Student: Which surface of the target, a DNA-packaging protein from Bacillaceae, does this minibinder cover?

Target: MLDLDRIKGHLRIPHNLEDTEIQDYLDFAKQDVIEAVFDSQDPNLDMPKLEEDKLYQRAVIMLTTYYYENRMAISEVSQHESPFSVTHAIQTLRAHRDRYLCD

Starting binder: HPNLTEKERKKAIFITRHQLHAAKRMFELMEEFIAEVEEEIAEVEAAGDDEEKLQELKAELAHLRLMRKVFKEQEAFFARELEELLNM

Co-folded model of the target and the binder:
């Protein structure tokens, strides 16, 4: 299960001061991966099956880490638009997206 | 960054420190994922019943190793940039 505590472990954050913000980044990352992998015309997602997939989990962790590490005022400097590290995971999930669809 | 004002130099130092930290964290994450995928490969090989999954994991491992190298290079780049800024 990919939850807030697991993400904080990967971010190496031992305190609770940013829990709301980190949860938001996690939720954004999940939605962004889903939107990148699936088409609006796809049938209903089998969310439990997708959430158990380790490649999906690693993609979400990578993207959440990217959002968190770039959260500060470095918006005054050009940022990487899309982390290349996530691209392979998205392409692999897309190639096999029928595994995660109902019916 | 030649001919920076002191204000510009301090801002560049602040930004470069954050970029260095982000590169280090991504490198460490790649190392964690490499270890995880190597364990998954070992499990699939021991079971011996899913060649397609094995090929998928090996492709993921190759990509993670590439990304580990990329983040290590980014770390070295930002470390060098920071050193230059501090010694101006």
């Amino acid at each position: 299960m990919l939850d807030l505590d697991r993400i904080k472990g990967h971010l190496r954050i031992p305190h609770n001061l940013e829990d709301t913000e980190i949860q938001d980044y996690l939720d954004f990352a999940k939605q962004d991966v889903i939107e990148a992998v699936f088409d609006s015309q796809d049938p209903n997602l089998d969310m439990p099956k997708l959430e158990e997939d380790k490649l999906y989990q690693r993609a979400v962790i990578m993207l959440t880490t990217y959002y968190y590490e770039n959260r500060m005022a470095i918006s005054e400097v050009s940022q990487h638009e899309s982390p290349f590290s996530v691209t392979h995971a998205i392409q692999t999930l897309r190639a096999h997206r029928d595994r995660y669809l109902c019916d | 960054h030649p001919n920076l004002t002191e204000k510009e130099r301090k801002k560049a130092i602040f930004i470069t420190r954050h970029q260095l930290h982000a590169a280090k964290r991504m490198f460490e994450l790649m190392e964690e994922f490499i270890a995880e995928v190597e364990e998954e490969i070992a499990e699939v090989e021991a079971a011996g019943d899913d060649e397609e999954k094995l090929q998928e994991l090996k492709a993921e491992l190759a990509h993670l190793r590439l990304m580990r190298k990329v983040f290590k290079e980014q770390e070295a780049f930002f470390a060098r940039e920071l050193e230059e800024l501090l010694n101006m």

Tutor: Its two helices lie across a mostly helical face. The first covers target H10, R12 and the stretch from K54 to M72; the second reaches L55, R58 and the stretch from F84 to R99. All structures and binding effects here are computed, not measured, and may be mistaken.

Student: What does H63N+L64Y do to the binder?

Tutor: It is predicted to improve binding and becomes the incumbent, the best design so far. On helix 2, N63 keeps only target H88 among the histidine's partners. Y64, however, reaches target R58 and M62, where leucine had no steady contact. That added packing may explain the gain, though neither mutation is tested alone.

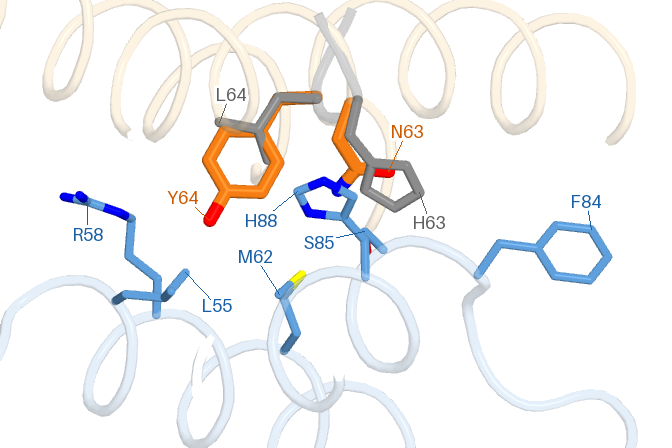
H63N+L64Y near target R58, M62 and H88, with old side chains gray, new ones orange and target residues blue. Throughout, dashed lines are the polar contacts of just the one model drawn; the description keeps to bonds found in a majority of the models.

Student: Building on that, what about E32V+K53L?

Tutor: Predicted binding is weaker. On helix 1, E32 hydrogen-bonds to target H10 and pairs with R12, and valine can do neither. Binder position 53 stays out of contact, so the lost glutamate is the likelier cause.

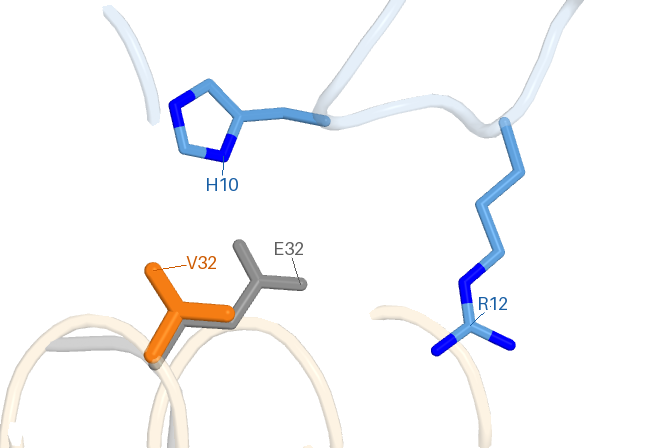
E32V beside target H10 and R12.

Student: And E60F+F71W?

Tutor: This is expected to reduce affinity. F60 touches more of the target, adding H88, A89 and T92, but gives up the salt bridge to R58, probably a poor trade. Neither ring at binder position 71 makes steady contact.

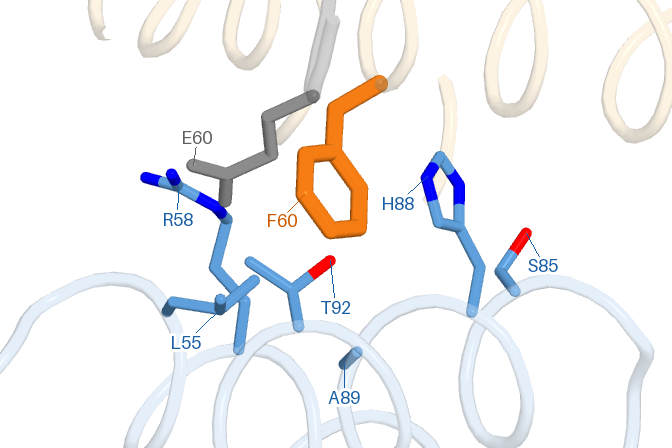
E60F among target L55, R58, H88, A89 and T92.

Student: How does A22V+E52H fare?

Tutor: It is predicted to bind worse. Binder A22 sits against target E69, whereas the bulkier valine only grazes it, and helix 1 loses contacts with target M72. H52 also forfeits the salt bridge to target R99.

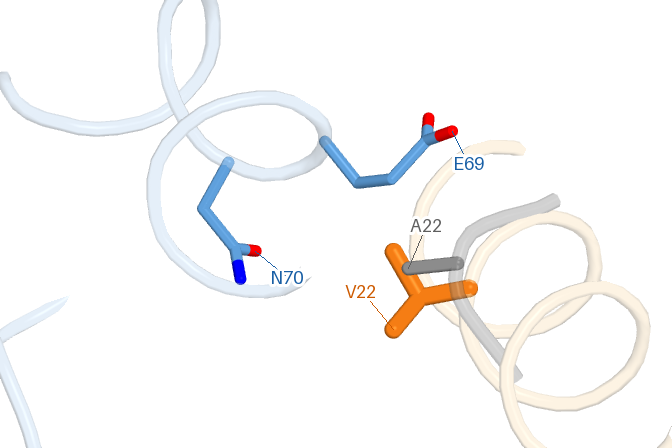
A22V beside target E69 and N70.

Student: What happens with N63S+M67A?

Tutor: Predicted binding is stronger, so both mutations carry forward. S63 touches target F84 as well as H88, while A67 gives up most of methionine's packing. Helix 1 gains contacts with target E76. Smaller side chains may let the binder settle differently.

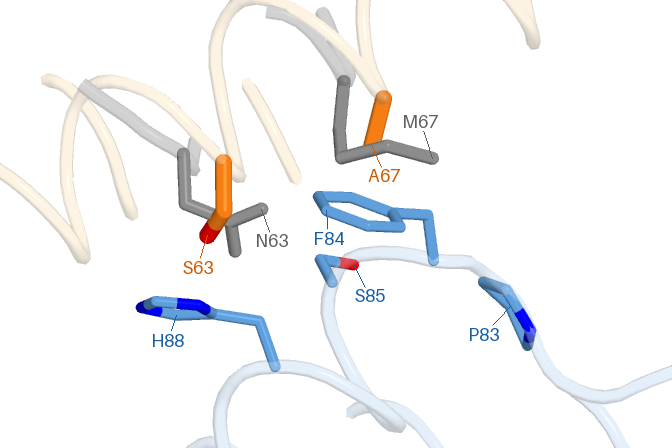
N63S+M67A near target F84, S85 and H88.

Student: Next, I15L+E32V?

Tutor: By the model, it is less likely to bind. Binder I15 rests on target A73 and E76, but leucine only brushes M72. V32 again sacrifices the polar links to target H10 and R12.

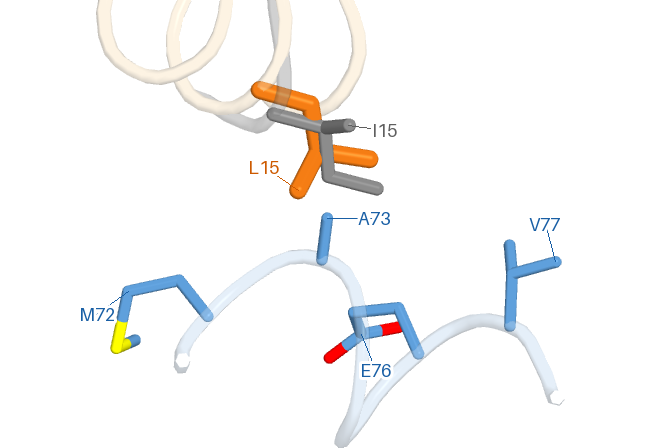
I15L near target M72, A73 and E76.

Student: What about E32N+A59E?

Tutor: That is predicted to impair binding. Asparagine is polar, but shorter than glutamate and uncharged, and it too loses the bonds to target H10 and R12. Binder position 59 only skims target H88 either way.

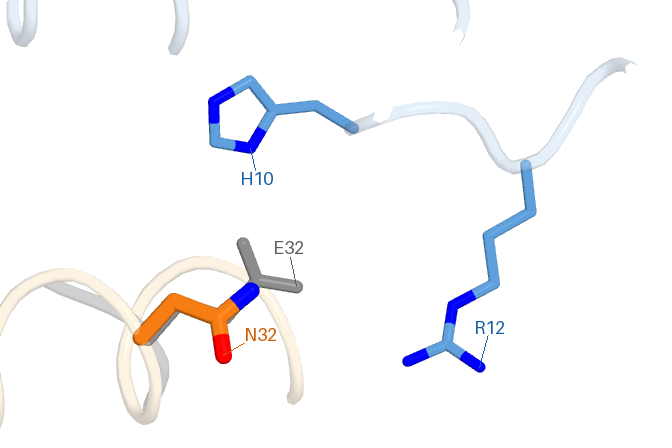
E32N beside target H10 and R12.

Student: And A22V+E36D?

Tutor: Predicted binding weakens. D36 keeps the charge but loses the salt bridge to target R58, presumably for lack of reach. V22 adds contact with target Y66, yet helix 1 again loses its packing against M72.

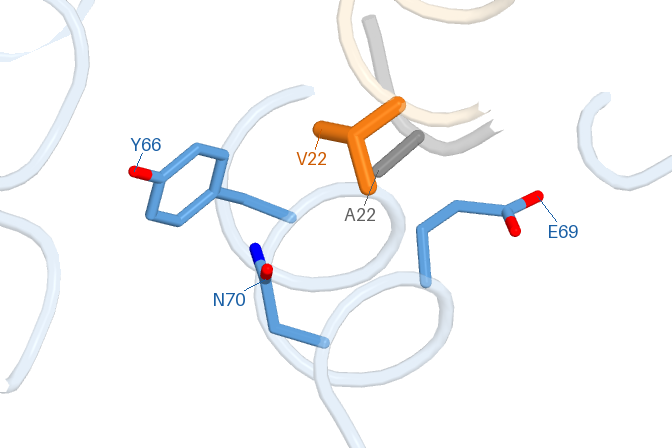
A22V near target Y66 and E69.

Student: What comes of A22H+Y64V?

Tutor: It is predicted to bind far worse. Binder Y64 hydrogen-bonds to target R58 and lies against R58, M62 and S85; valine keeps none of this. H22 adds target Y66, but other helix 1 contacts fall away, so both mutations may contribute.

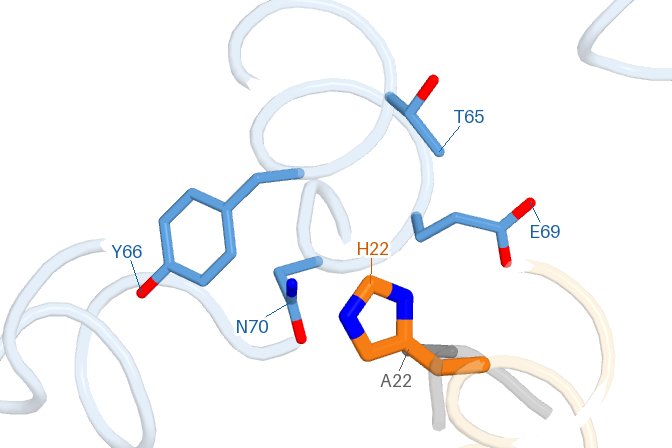
A22H near target Y66 and E69.

Student: How about E60D+Y64L?

Tutor: This is expected to reduce affinity. D60 retains the salt bridge to target R58 but leaves L55, and L64 scarcely reaches target M62. The lost packing seems to matter even with the charge preserved.

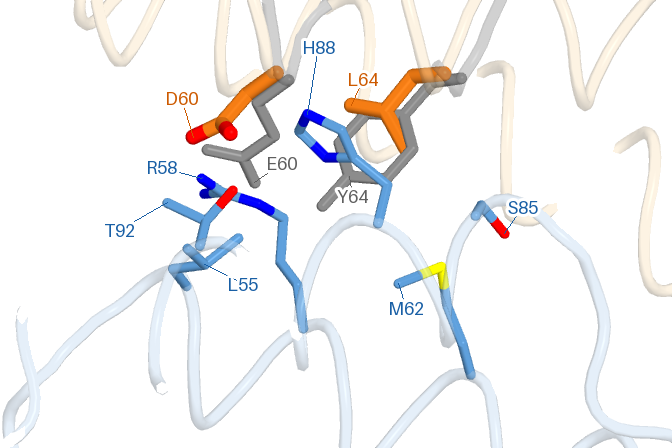
E60D+Y64L near target L55, R58 and M62.

Student: What does E56I+S63N do?

Tutor: It is expected to enhance affinity and replaces the incumbent. I56 trades polar bonds to target H96 and R99 for packing against both, while binder D50 picks up a salt bridge to R99. The restored N63 hydrogen-bonds to the backbone of target S85. Either mutation could be responsible.

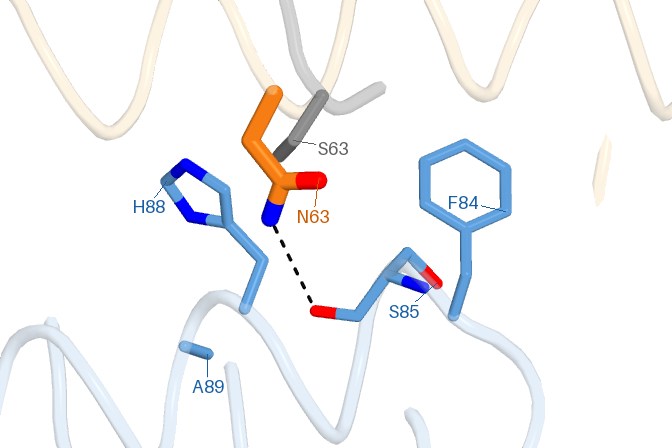
S63N near target F84, S85 and H88.

Student: From there, E36K+E52K?

Tutor: Predicted binding is far weaker, and the model cannot place the binder reliably. The two glutamates pair with target R58 and R99, respectively, so lysines would plausibly turn attraction into repulsion at both sites.

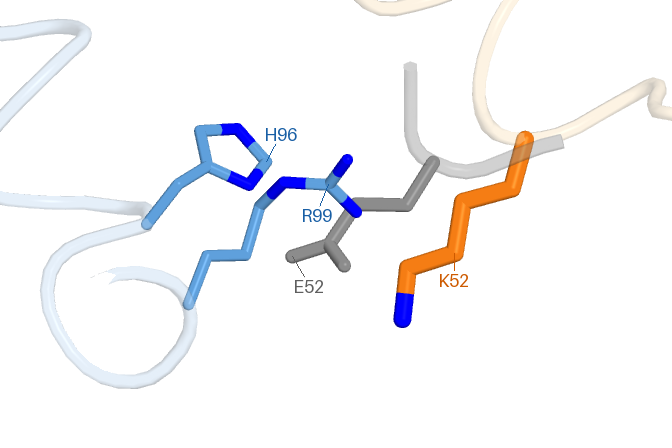
E52K, laid onto the earlier design's pose, beside target H96 and R99.

Student: And D50R+F71R?

Tutor: By the model, it is much less likely to bind. In the binder's loop, R50 loses aspartate's salt bridge to target R99 and may be repelled. R71 barely meets target P83, where phenylalanine had a nonpolar contact.

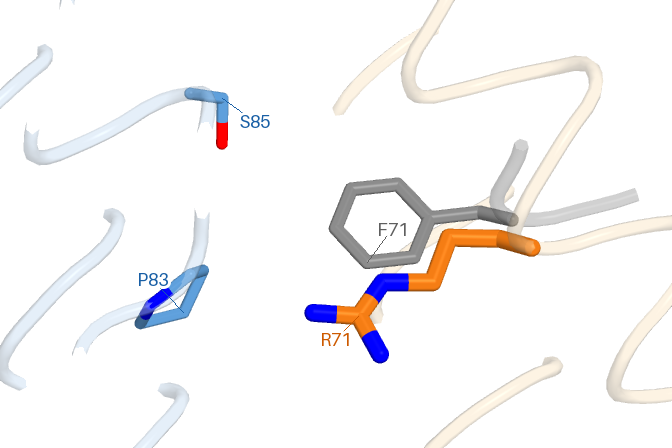
F71R near target P83 and S85.

Student: What about F33L+Y64L?

Tutor: It is predicted to impair binding greatly. L33 loses target I61, and L64 loses target R58. Both still touch M62, but leucines apparently cover this patch less well than broad aromatic rings.

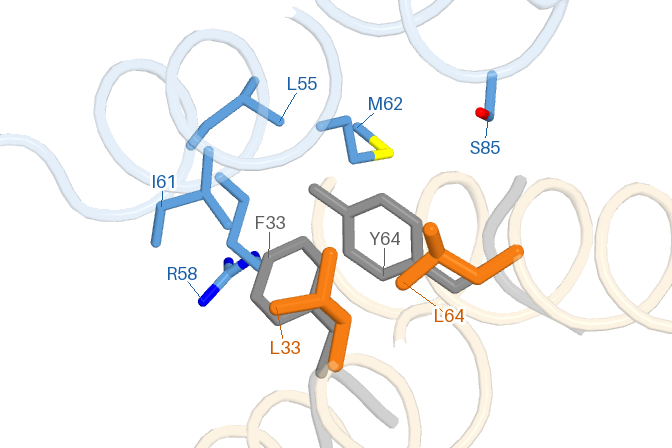
F33L+Y64L near target R58, I61 and M62.

Student: How does A67I+V70L turn out?

Tutor: Predicted binding is weaker. I67 touches target S85 instead of F84, while L70 stays on F84 as valine does. The extra bulk may shift the helices, though the local contacts offer no clear explanation.

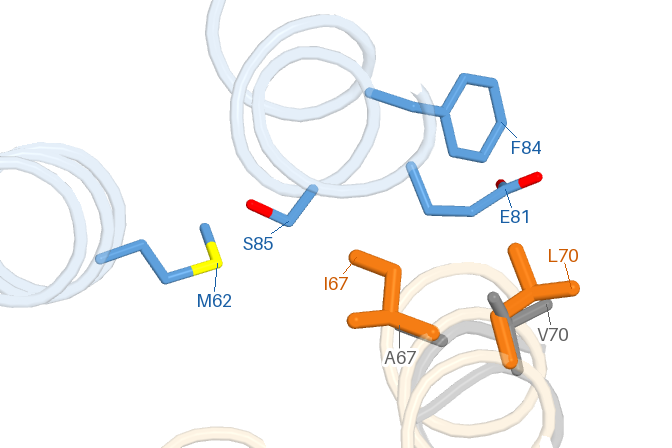
A67I+V70L near target F84 and S85.

Student: And I56T+E60M?

Tutor: This design is predicted to bind much worse. The smaller T56 loses isoleucine's packing on target H96 and R99. M60 keeps target L55 but, being neutral, cannot form the salt bridge to R58. Both losses probably count.

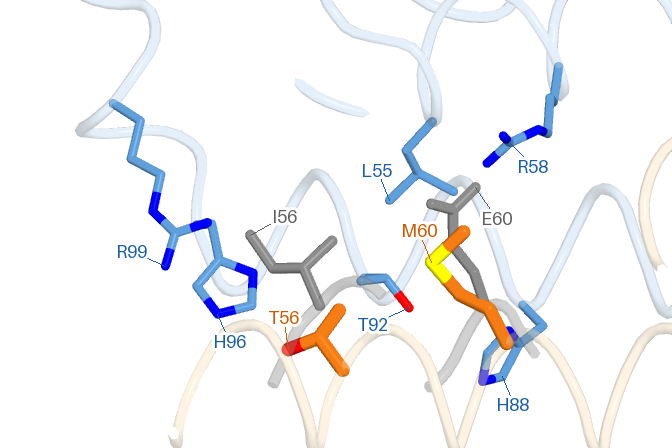
I56T+E60M near target L55, R58, H96 and R99.

Student: What happens with H18L+E52Q?

Tutor: Predicted binding is essentially unchanged, and the incumbent stays. L18 rests on target M72 just as histidine does. Q52 loses the salt bridge but hydrogen-bonds to target H96 and R99, suggesting that a neutral polar side chain can serve here.

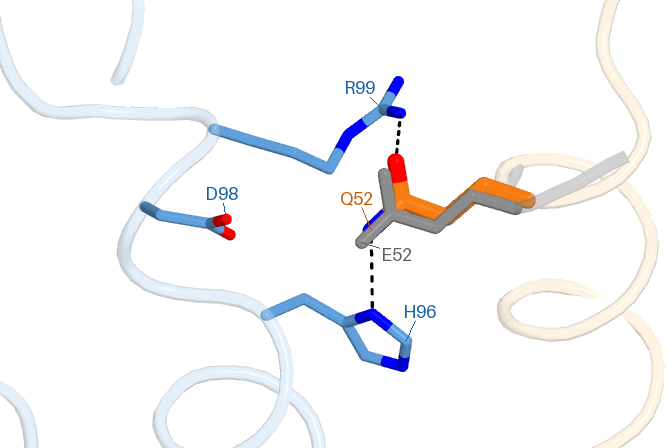
E52Q beside target H96 and R99.

Student: How about A59S+Y64D?

Tutor: It is expected to reduce affinity sharply. S59 gains a hydrogen bond to target H88, but D64 abandons the packing on target R58 and M62. A short acid seems a poor substitute for the ring, even near an arginine.

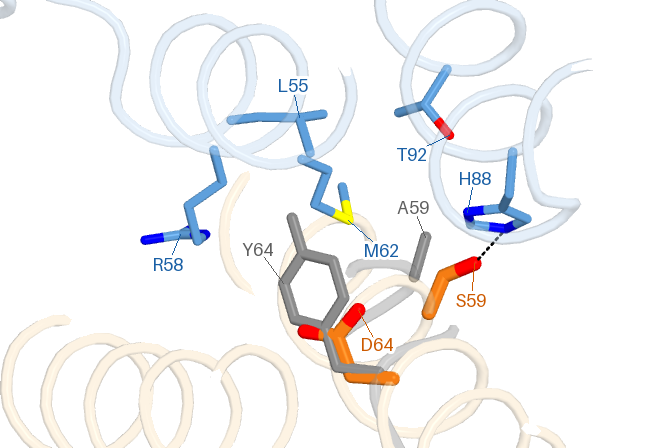
A59S+Y64D near target R58, M62 and H88.

Student: And E52K+Y64A?

Tutor: Predicted binding is much weaker. K52 only grazes target H96 and loses R99, whose charge it shares. A64 is presumably too small to reach target R58 or M62.

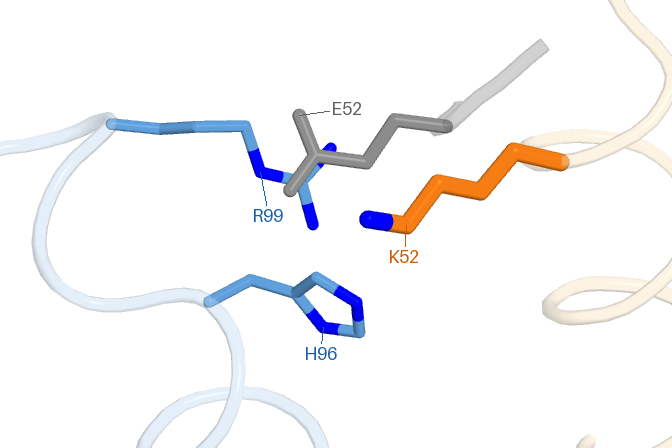
E52K beside target H96 and R99.

Student: Which design is best overall?

Tutor: The incumbent, which differs from the start by E56I+H63N+L64Y+M67A. It is predicted to bind far better than the start, with a confidently modelled interface.

Final binder: HPNLTEKERKKAIFITRHQLHAAKRMFELMEEFIAEVEEEIAEVEAAGDDEEKLQILKAELANYRLARKVFKEQEAFFARELEELLNM

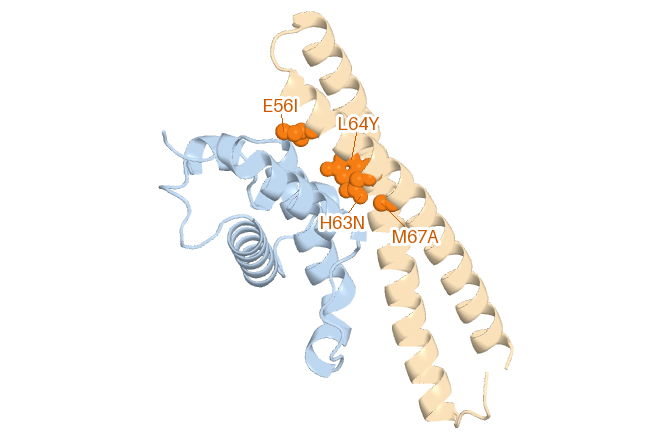
The whole final complex, with the target pale blue, the binder pale orange and side chains that differ from the start as orange spheres.

Student: What does this target want from a binder?

Tutor: The predictions favor aromatic rings at binder positions 33 and 64, covering the patch around target R58 and M62, with nonpolar M26, L29 and M30 alongside. Around that core they favor glutamates: binder E36 and E60 for target R58, and E32 for target H10. Near target H96 and R99, they favor isoleucine at binder position 56, aspartate at 50, and glutamate or perhaps glutamine at 52. Alanine seems to suit binder positions 22 and 67, while asparagine and serine each appear at 63 in designs with stronger predicted binding.

They disfavor positive charges facing target R58 or R99, shrinking the two rings, and shortening or removing the glutamates at binder positions 32, 36 and 60. Since the mutations come in pairs, each single-position preference remains an inference.